# Side-chain recognition between a minibinder and a bacterial Zn-ribbon protein

The target is a bacterial putative nucleic-acid-binding protein containing a Zn-ribbon.

Target sequence: MTTERDYGRLLTQTFSTPMPYEWSIGKYGSVFFHEIKEHQRFVGIRCPQCGKVYVPPRRLCAPCWNEMEEFVALPNMGTIMAFSVVNYPFPDPATGVQRPIPYTYGCIRIDGSDNIFYHVINETNVEKIAVGMKVEAVFRDKEEMQGNIQDIKHFRILD

Starting binder sequence: HSPFEELLELYEELAQLFDDDDDDDDDDKRAILAFVLANIFIAYYAYENGGGPDSIYIRFQLS

A model of the two together, with the target as the first chain:
């Protein structure tokens, strides 16, 4: 569910991703970032044929070749499926600016979704990180939201 | 072995294991392979630019 005014502003924002392309925000990306900005929650999208829930939302379920339209609210929690701790300063693909080291980048299964979400985890001590640990998204304060992926500051490990 | 060489060997092992699996549409496998490949590029970049053996630490689990 979106508001036209907020989505209009989000739709004009260009994002840098780990991929080499910059993409205009489509309808699906706009819903995702709107829900984070306005409600500090994740939304995914459900395939009507197989029932898989994808986060962030996308237009097609590739295995089914079906367009998806049903947005699904998801919790802010997930599980670490993979991670890497990087000790070499590599420019951040999202901003082009060198990220402080060390940093941890993870493959996260957001609860209730059926794909992997990539993002930063705030723990960098390899002895304190393990596959299978539960994490929770930490958002910017609502007043600081800009409608982009950095509105998710990082995931933190739950005890 | 350098972190680059270790990651490349790991990628090749993962790619073979996933080719032996009957589940061709497993998005998790593709996402994990892409994640490993991205870390191979980071490790290679570090190696080419004077980075040490501790440039990257990676862990994942095949389910």
């Amino acid at each position: 569910m979106t508001t036209e005014r907020d989505y209009g502003r989000l739709l004009t924002q260009t994002f840098s991703t780990p991929m080499p392309y910059e993409w205009s925000i489509g309808k699906y990306g706009s819903v995702f970032f709107h829900e984070i900005k306005e409600h500090q929650r994740f939304v995914g999208i459900r395939c009507p044929q197989c029932g898989k829930v994808y986060v962030p939302p996308r237009r097609l379920c590739a295995p089914c070749w079906n367009e998806m339209e049903e947005f699904v609210a998801l919790p802010n929690m997930g599980t670490i499926m993979a991670f890497s701790v990087v000790n070499y300063p590599f420019p951040d693909p999202a901003t082009g600016v060198q990220r402080p080291i060390p940093y941890t980048y993870g493959c996260i299964r957001i609860d209730g979704s059926d794909n992997i979400f990539y993002h930063v985890i705030n723990e960098t001590n390899v002895e304190k990180i393990a596959v299978g640990m539960k994490v929770e998204a930490v958002f910017r304060d609502k007043e600081e939201m800009q409608g982009n992926i950095q509105d998710i500051k990082h995931f933190r490990i739950l005890d | 072995h350098s972190p680059f060489e270790e990651l490349l060997e790991l990628y090749e092992e993962l790619a073979q294991l996933f080719d032996d699996d009957d589940d061709d549409d497993d998005d998790d496998k593709r996402a994990i392979l892409a994640f490993v490949l991205a870390n191979i590029f980071i490790a290679y970049y570090a190696y080419e630019n004077g980075g040490g053996p501790d440039s990257i630490y990676i862990r994942f689990q095949l389910s």

All structures here are computed, and every statement about binding rests on prediction, not measurement.

1. The first mutant, with D27E, D28A, A46E and R59Q, is predicted to be strongly deleterious. It cannot be placed reliably, and the starting design remains the parent. In the parent's second helix, Asp28 forms a salt bridge with target Arg109 and Ala46 lies against target Tyr88, while Arg59 on the binder's strand pairs with target Phe83. Losing the bridge or pressing a charge against the tyrosine could each be costly.

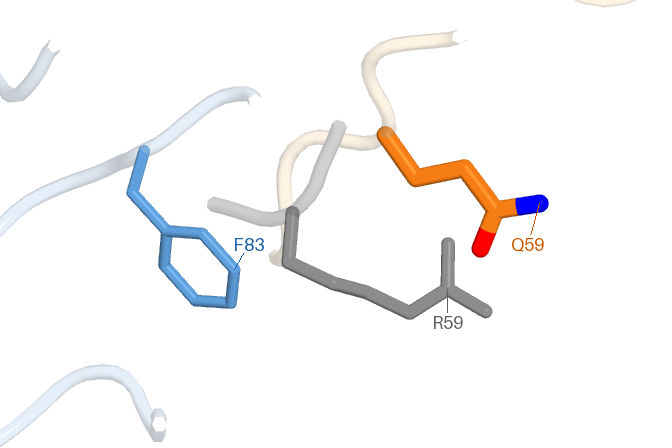
R59Q near target Phe83, overlaid on the parent's pose, with the old side chain gray, the new one orange and target residues blue. Each close-up shows one of several predicted models, with close polar atoms joined by dashes; the text follows the consensus of the predictions, so the two can differ.

2. With L37R, A38E and I42K in the second helix, predicted affinity is higher, and this mutant becomes the parent. Binder positions 37 and 38 make no lasting contact before or after. Lys42 meets target Phe90 as isoleucine did, presumably through its methylene chain. The binder resettles, bringing its Ala46 and Ile56 against Phe90, but no one replacement can be credited.

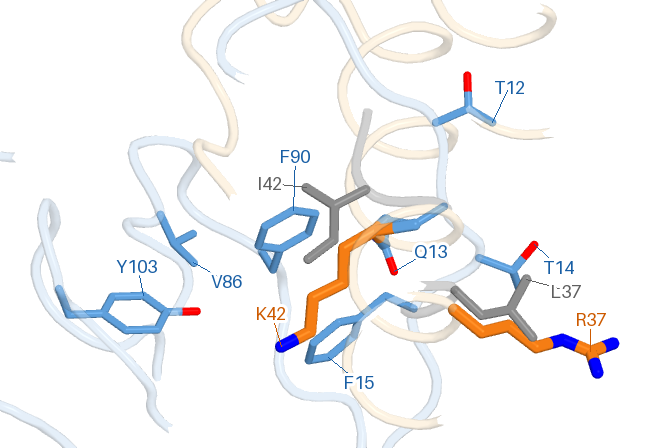
I42K and L37R, with target Phe15, Val86, Phe90 and Tyr103.

3. E6Q with F60Y is predicted to be neutral, so the parent stays. Binder position 6, in the first helix, lies outside the interface. On the strand, Tyr60 rests on target Ala82 as phenylalanine did, and the added hydroxyl finds no evident partner.

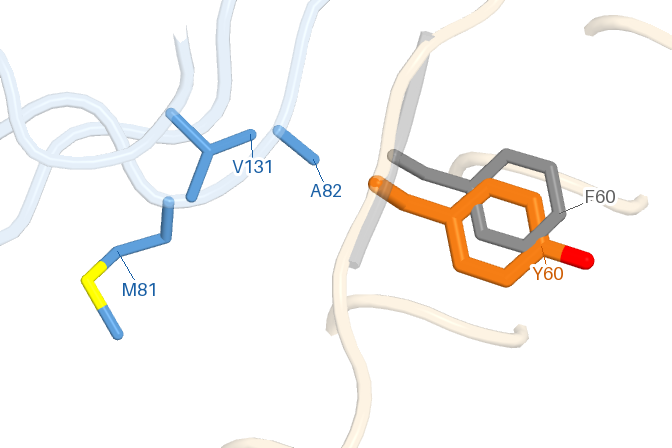
F60Y near target Met81, Ala82 and Val131, with the parent overlaid on the new pose.

4. D27H with Y57S comes out behind in the prediction and is dropped, with no dependable binding mode. In the parent, helical Asp27 forms a salt bridge with target Lys52. Tyr57, on the strand, covers target Phe83 and Val126 while its backbone bonds to Val85. Serine could keep that bond but cannot cover the same nonpolar surface, and histidine gives up the negative charge.

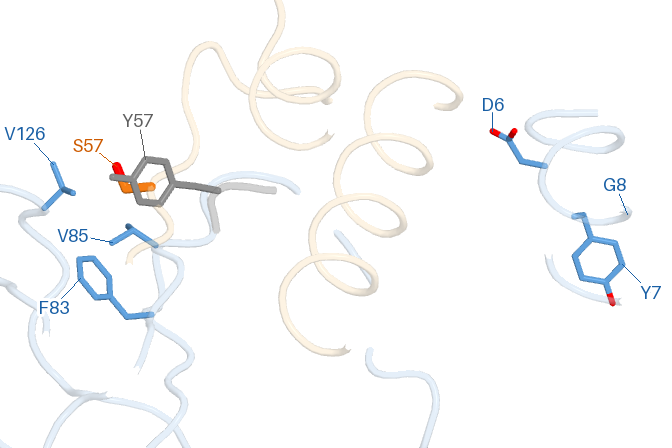
Y57S, with target Phe83, Val85 and Val126.

5. The combination K42I, S55G, I56V and Q61P underperforms badly in silico and is discarded. Its position on the target is uncertain. The parent's Lys42 and Ile56 both touch target Phe90, and its Ser55 and Gln61 flank the strand, the serine bonding through its backbone to target Asn87. A flexible glycine at one end and a proline, which lacks an amide hydrogen, at the other may disturb strand pairing.

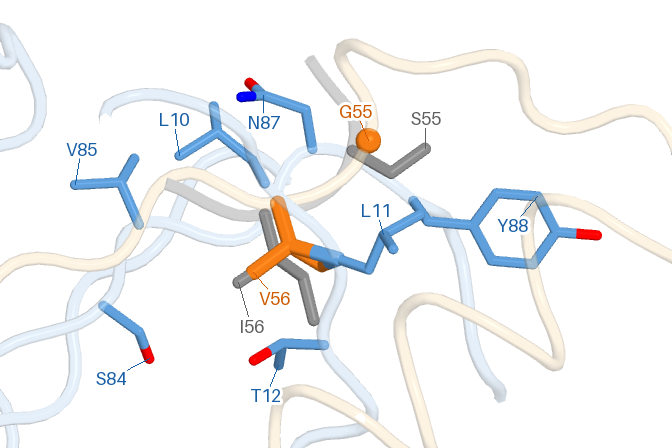
I56V and S55G near target Val85, Asn87 and Tyr88.

6. D28Y and N49M, both in the second helix, leave predicted affinity about level, and the parent is retained. Binder Tyr28 trades the salt bridge to target Arg109 for broader contact with Met81, Arg109, Asn115 and Ile116. Binder Met49 only grazes target Tyr88 and loses the asparagine's hydrogen bond, and the bridge from binder Asp27 also disappears. New packing may roughly offset the lost polar interactions.

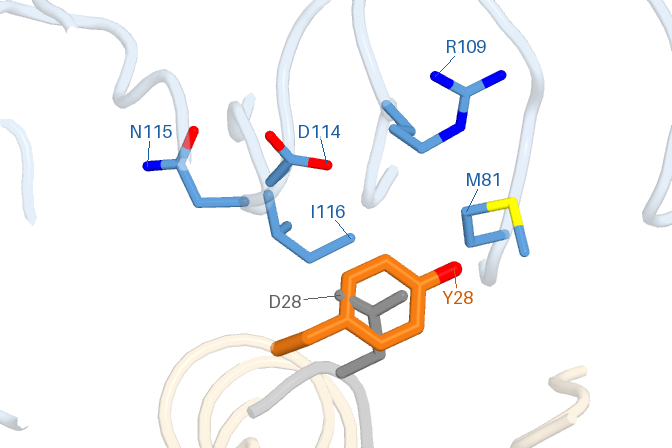
D28Y, with target Met81, Arg109, Asn115 and Ile116.

7. K42W with Q61R falls far behind in the prediction and is rejected. No convincing complex emerges. The parent's Lys42 lies against target Phe90, whereas its Gln61 merely brushes target Met81 and Val131. A rigid indole may be too bulky for the space beside Phe90, although the arginine could share the blame.

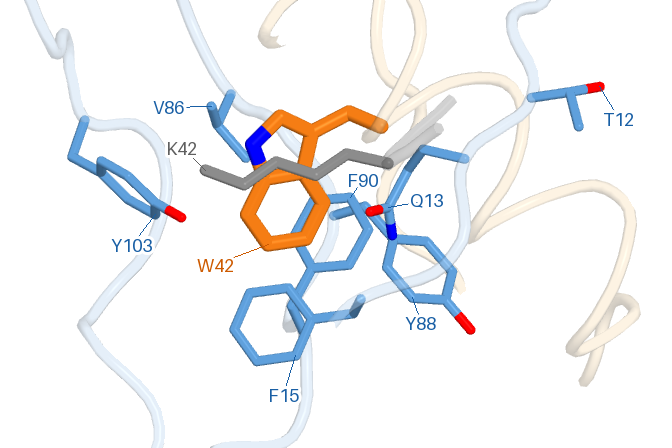
K42W overlaid on the parent's pose, near target Phe15, Val86, Phe90 and Tyr103.

8. Predicted affinity is much lower with L10K, F35S, Y45F and G52S, and the parent stands. This mutant also lacks a reliable placement. Binder Leu10 and Gly52 had no persistent contacts, while Tyr45 lay against target Tyr88, Phe90 and Pro91. The chief suspect is the loss of Phe35, which projects from the second helix onto target Ala82, Phe83, Ser84, Tyr105, Cys107 and Tyr118. Serine would leave that largely nonpolar site unfilled.

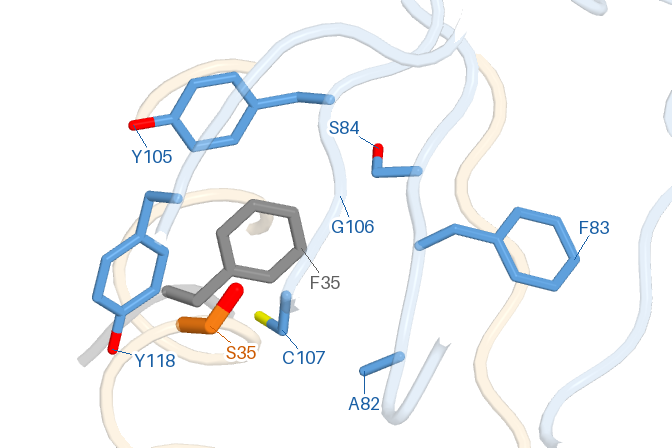
F35S among target Ala82, Phe83, Ser84, Tyr105, Cys107 and Tyr118.

9. The mutant carrying F41Y, Y44W, I56V and I58T outperforms the parent in silico and succeeds it. On the binder's strand, Thr58 hydrogen-bonds to target Ser84, which isoleucine hardly reached, and Val56 preserves contact with target Phe90. In the second helix, Tyr41 gives up contact with target Thr14 and skims Thr12, while position 44 stays clear of the target. Pairing hydroxyl with hydroxyl at Ser84 is a plausible source of the gain, though it is not tested alone.

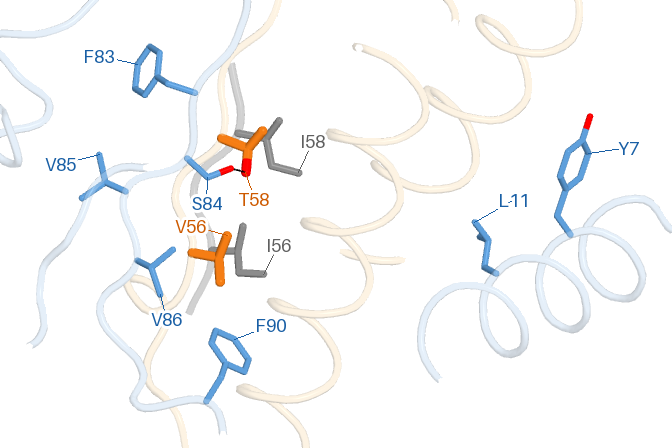
I56V and I58T, with target Ser84, Val86 and Phe90.

10. E12V, D27L and Y57W together are predicted to be deleterious and are not kept. Binder position 12 remains outside the interface. Binder Leu27 exchanges the salt bridge to target Lys52 for contact with Tyr54. Binder Trp57 still covers target Phe83 and Val126 and keeps the backbone bond to Val85, but no longer packs against that valine. The larger ring appears to offer nothing to repay the lost bridge.

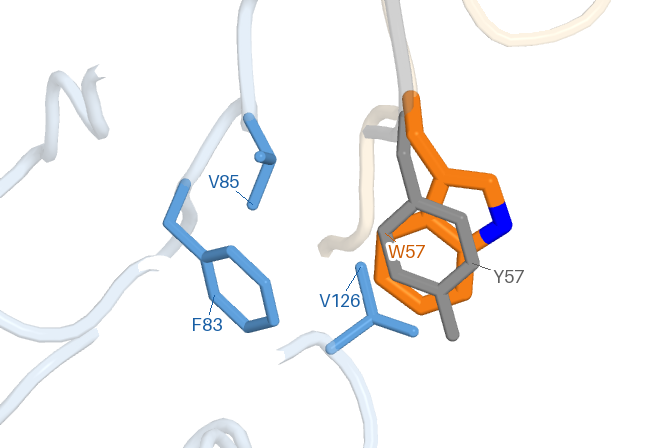
Y57W beside target Phe83, Val85 and Val126.

11. Y11P, D25L, E38H and F60L underperform by a wide margin in silico, leaving the parent in place. Binder positions 11, 25 and 38 had little or no target contact and now have none. On the strand, Leu60 touches target Ala82 more lightly than phenylalanine did. These small changes hardly explain the loss; proline may instead destabilize the first helix.

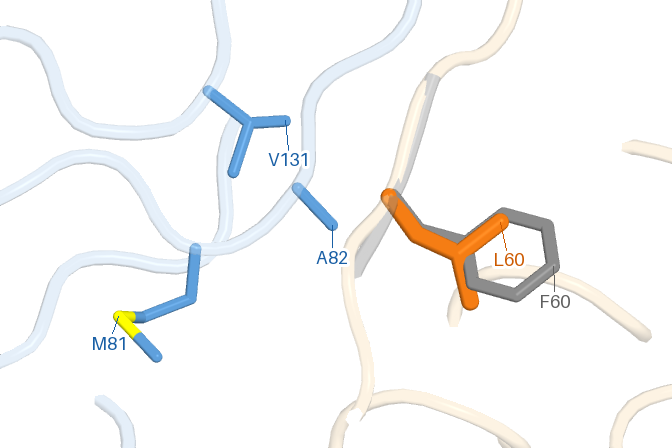
F60L near target Met81, Ala82 and Val131.

12. Predicted affinity drops with Y41K and S55T, which are set aside. Helical Lys41 loses the tyrosine's faint contact with target Thr12, while Thr55, just before the strand, keeps the backbone bond to target Asn87. As the binder shifts, however, its Asn49 and Asp54 lose hydrogen bonds to target Tyr88 and Asn87, and its Ala46 leaves Phe90. Branching at position 55 may unsettle the fit around this target loop.

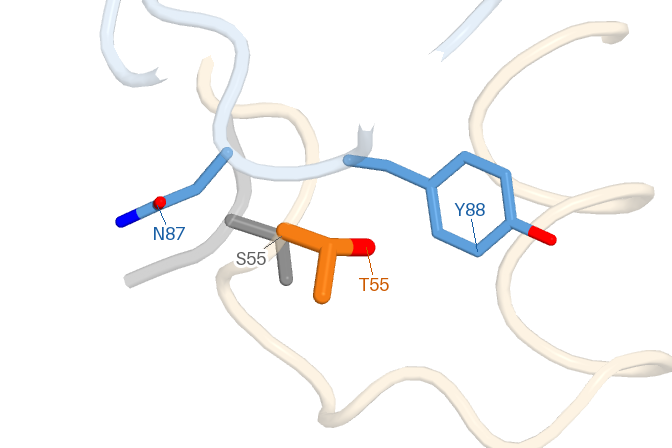
S55T beside target Asn87 and Tyr88.

13. E12R with A31Y is predicted to be deleterious, and the parent is unchanged. Binder position 12 again makes no contact. In the second helix, Ala31 touches target Ile116 and makes a backbone hydrogen bond to Tyr118. Tyrosine keeps the first interaction but loses the second, suggesting that a small residue lets the helix approach more closely.

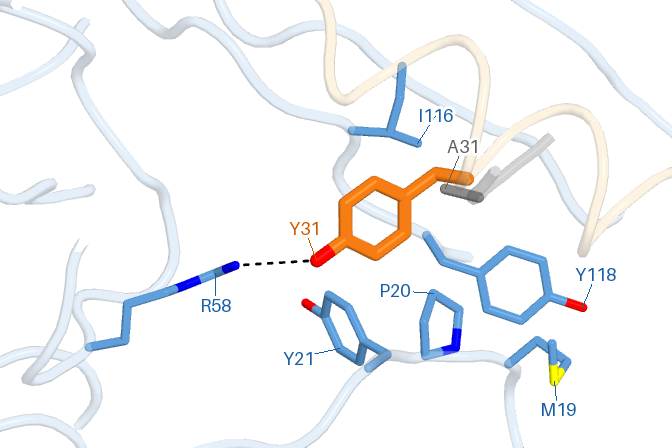
A31Y, with target Ile116 and Tyr118.

14. K42I with F60V comes out ahead in the prediction and becomes the parent. Binder Ile42 reaches target Val86 as well as Phe90, a nonpolar pair suited to its branched side chain, and Val60 maintains contact with target Ala82. The binder moves: its Asp27 bridges to target Arg58, Tyr41 meets Phe90 and Gln61 meets Val131, while its Ala46 and Val56 leave Phe90 and Asp54 releases Asn87. K42I was also present in mutant 5, so its accompanying replacements evidently matter.

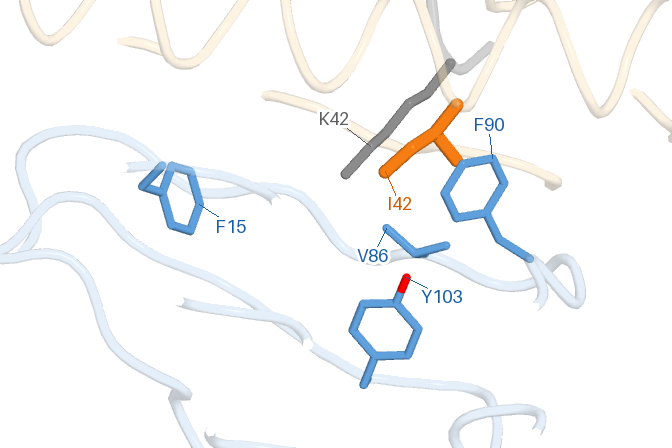
K42I, with target Phe15, Val86, Phe90 and Tyr103.

15. A46M with S55I gives far lower predicted affinity and is abandoned. The binder finds no well-defined position. In the parent, helical Ala46 sits against target Tyr88, and the backbone of Ser55 bonds to neighbouring Asn87. Both replacements add bulk around the same target loop, so crowding is a reasonable explanation.

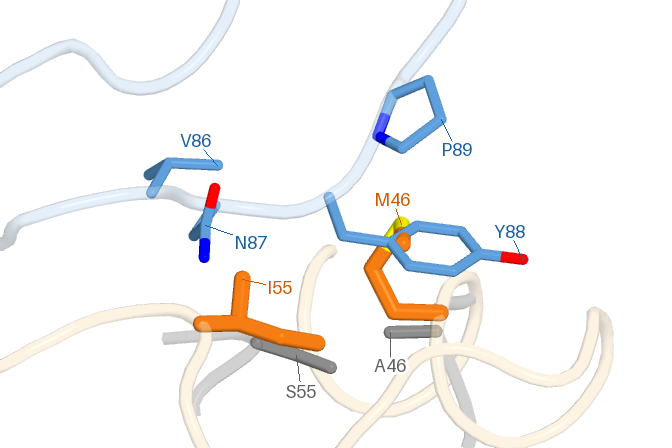
S55I and A46M overlaid on the parent's pose, near target Asn87 and Tyr88.

16. N39M and N49R, in the second helix, are predicted to be beneficial and are carried forward. Binder Met39 surrenders a hydrogen bond to target Ser84 but lies against both Ser84 and Tyr105. Binder Arg49 loses the bond to target Tyr88 while staying in contact with it. Methionine's flexible nonpolar chain suits an aromatic neighbour, and better packing may outweigh the lost bonds, though the two effects are not separated.

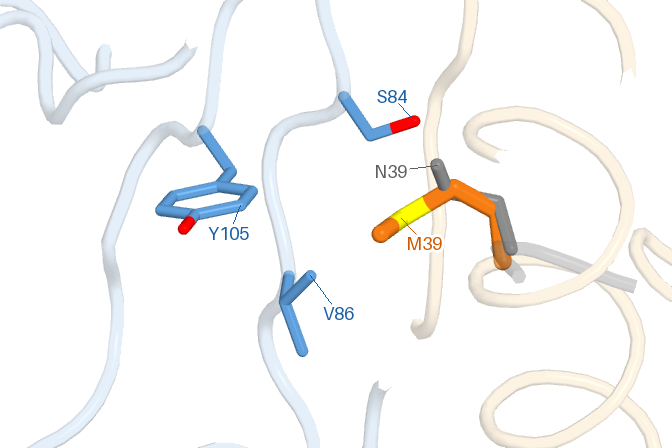
N39M, with target Ser84, Val86 and Tyr105.

17. M39E with A46N is predicted to be severely deleterious, and the parent is kept. No trustworthy complex is obtained. Glutamate would put a charge where binder Met39 meets target Ser84 and Tyr105, probably at a high cost in desolvation. Asparagine would enlarge binder position 46 against target Tyr88, as glutamate and methionine did in earlier losing mutants.

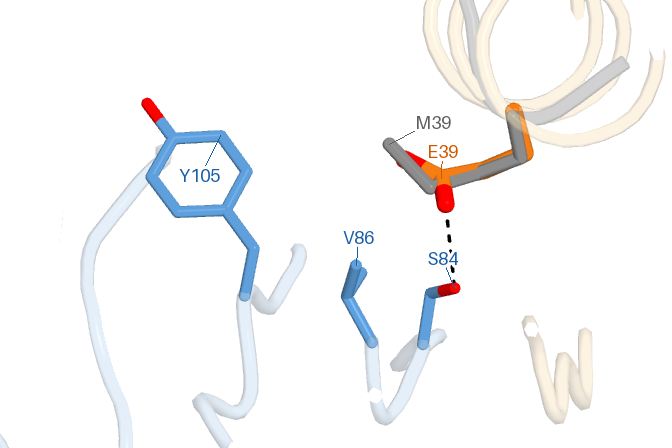
M39E near target Ser84, Val86 and Tyr105.

18. A31G, F35L, S55D and R59Q come out far behind in the prediction and are not adopted. Binder Leu35 retains target Ala82, Phe83 and Cys107 but loses Ser84, Tyr105 and Tyr118. Binder Gly31 keeps its bond to Tyr118 but leaves target Ile116, as does binder Ile32. Binder Asp55 and Gln59 preserve their backbone pairing, and the glutamine adds a bond to target Val131. The likeliest cause is therefore the thinner packing beneath the second helix.

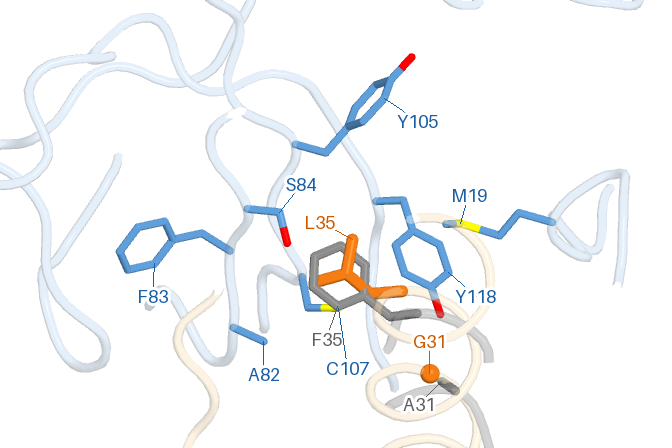
F35L and A31G, with target Ala82, Phe83, Tyr105, Cys107 and Tyr118.

The best design is mutant 16, which accumulates the replacements of mutants 2, 9, 14 and 16. Its modelled interface is confident, and its predicted affinity is far higher than that of the starting design.

Final binder sequence: HSPFEELLELYEELAQLFDDDDDDDDDDKRAILAFVREMIYIAWYAYERGGGPDSVYTRVQLS

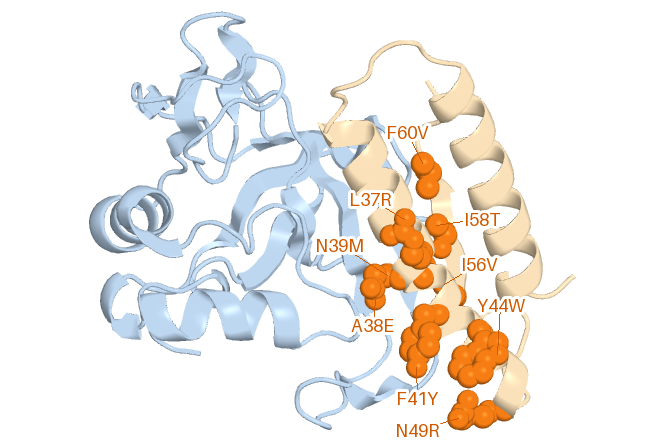
The final complex, with the target pale blue, the binder pale orange and side chains that differ from the start as orange spheres.

The predictions favor a binder that pairs a strand with the target's Met81 to Asn87 segment and lays a helix across the adjoining surface. Backbone bonds from binder positions 55, 57, 59 and 61 set the register. Along this stretch, the favored side chains are serine at 55, tyrosine at 57 over target Phe83 and Val126, and threonine at 58 beside target Ser84. Position 60 accepts valine or an aromatic ring.

On the helix, the predictions favor phenylalanine at 35, methionine at 39 against target Tyr105, and isoleucine at 42 against target Val86 and Phe90, where lysine is also tolerated. Binder Tyr41, Tyr45 and Arg49 cover the surface around target Tyr88 and Phe90. Alanine suits the close approaches at binder positions 31 and 46, and aspartates at 27 and 28 complement target Arg58 and Arg109, although the latter bridge appears exchangeable for aromatic packing.

The changes to avoid, each inferred from mutants with several replacements, are smaller residues at binder positions 35 or 57, added bulk at 31, 46 or 55, tryptophan at 42, a negative charge at 39, and proline within a helix or at the strand's end.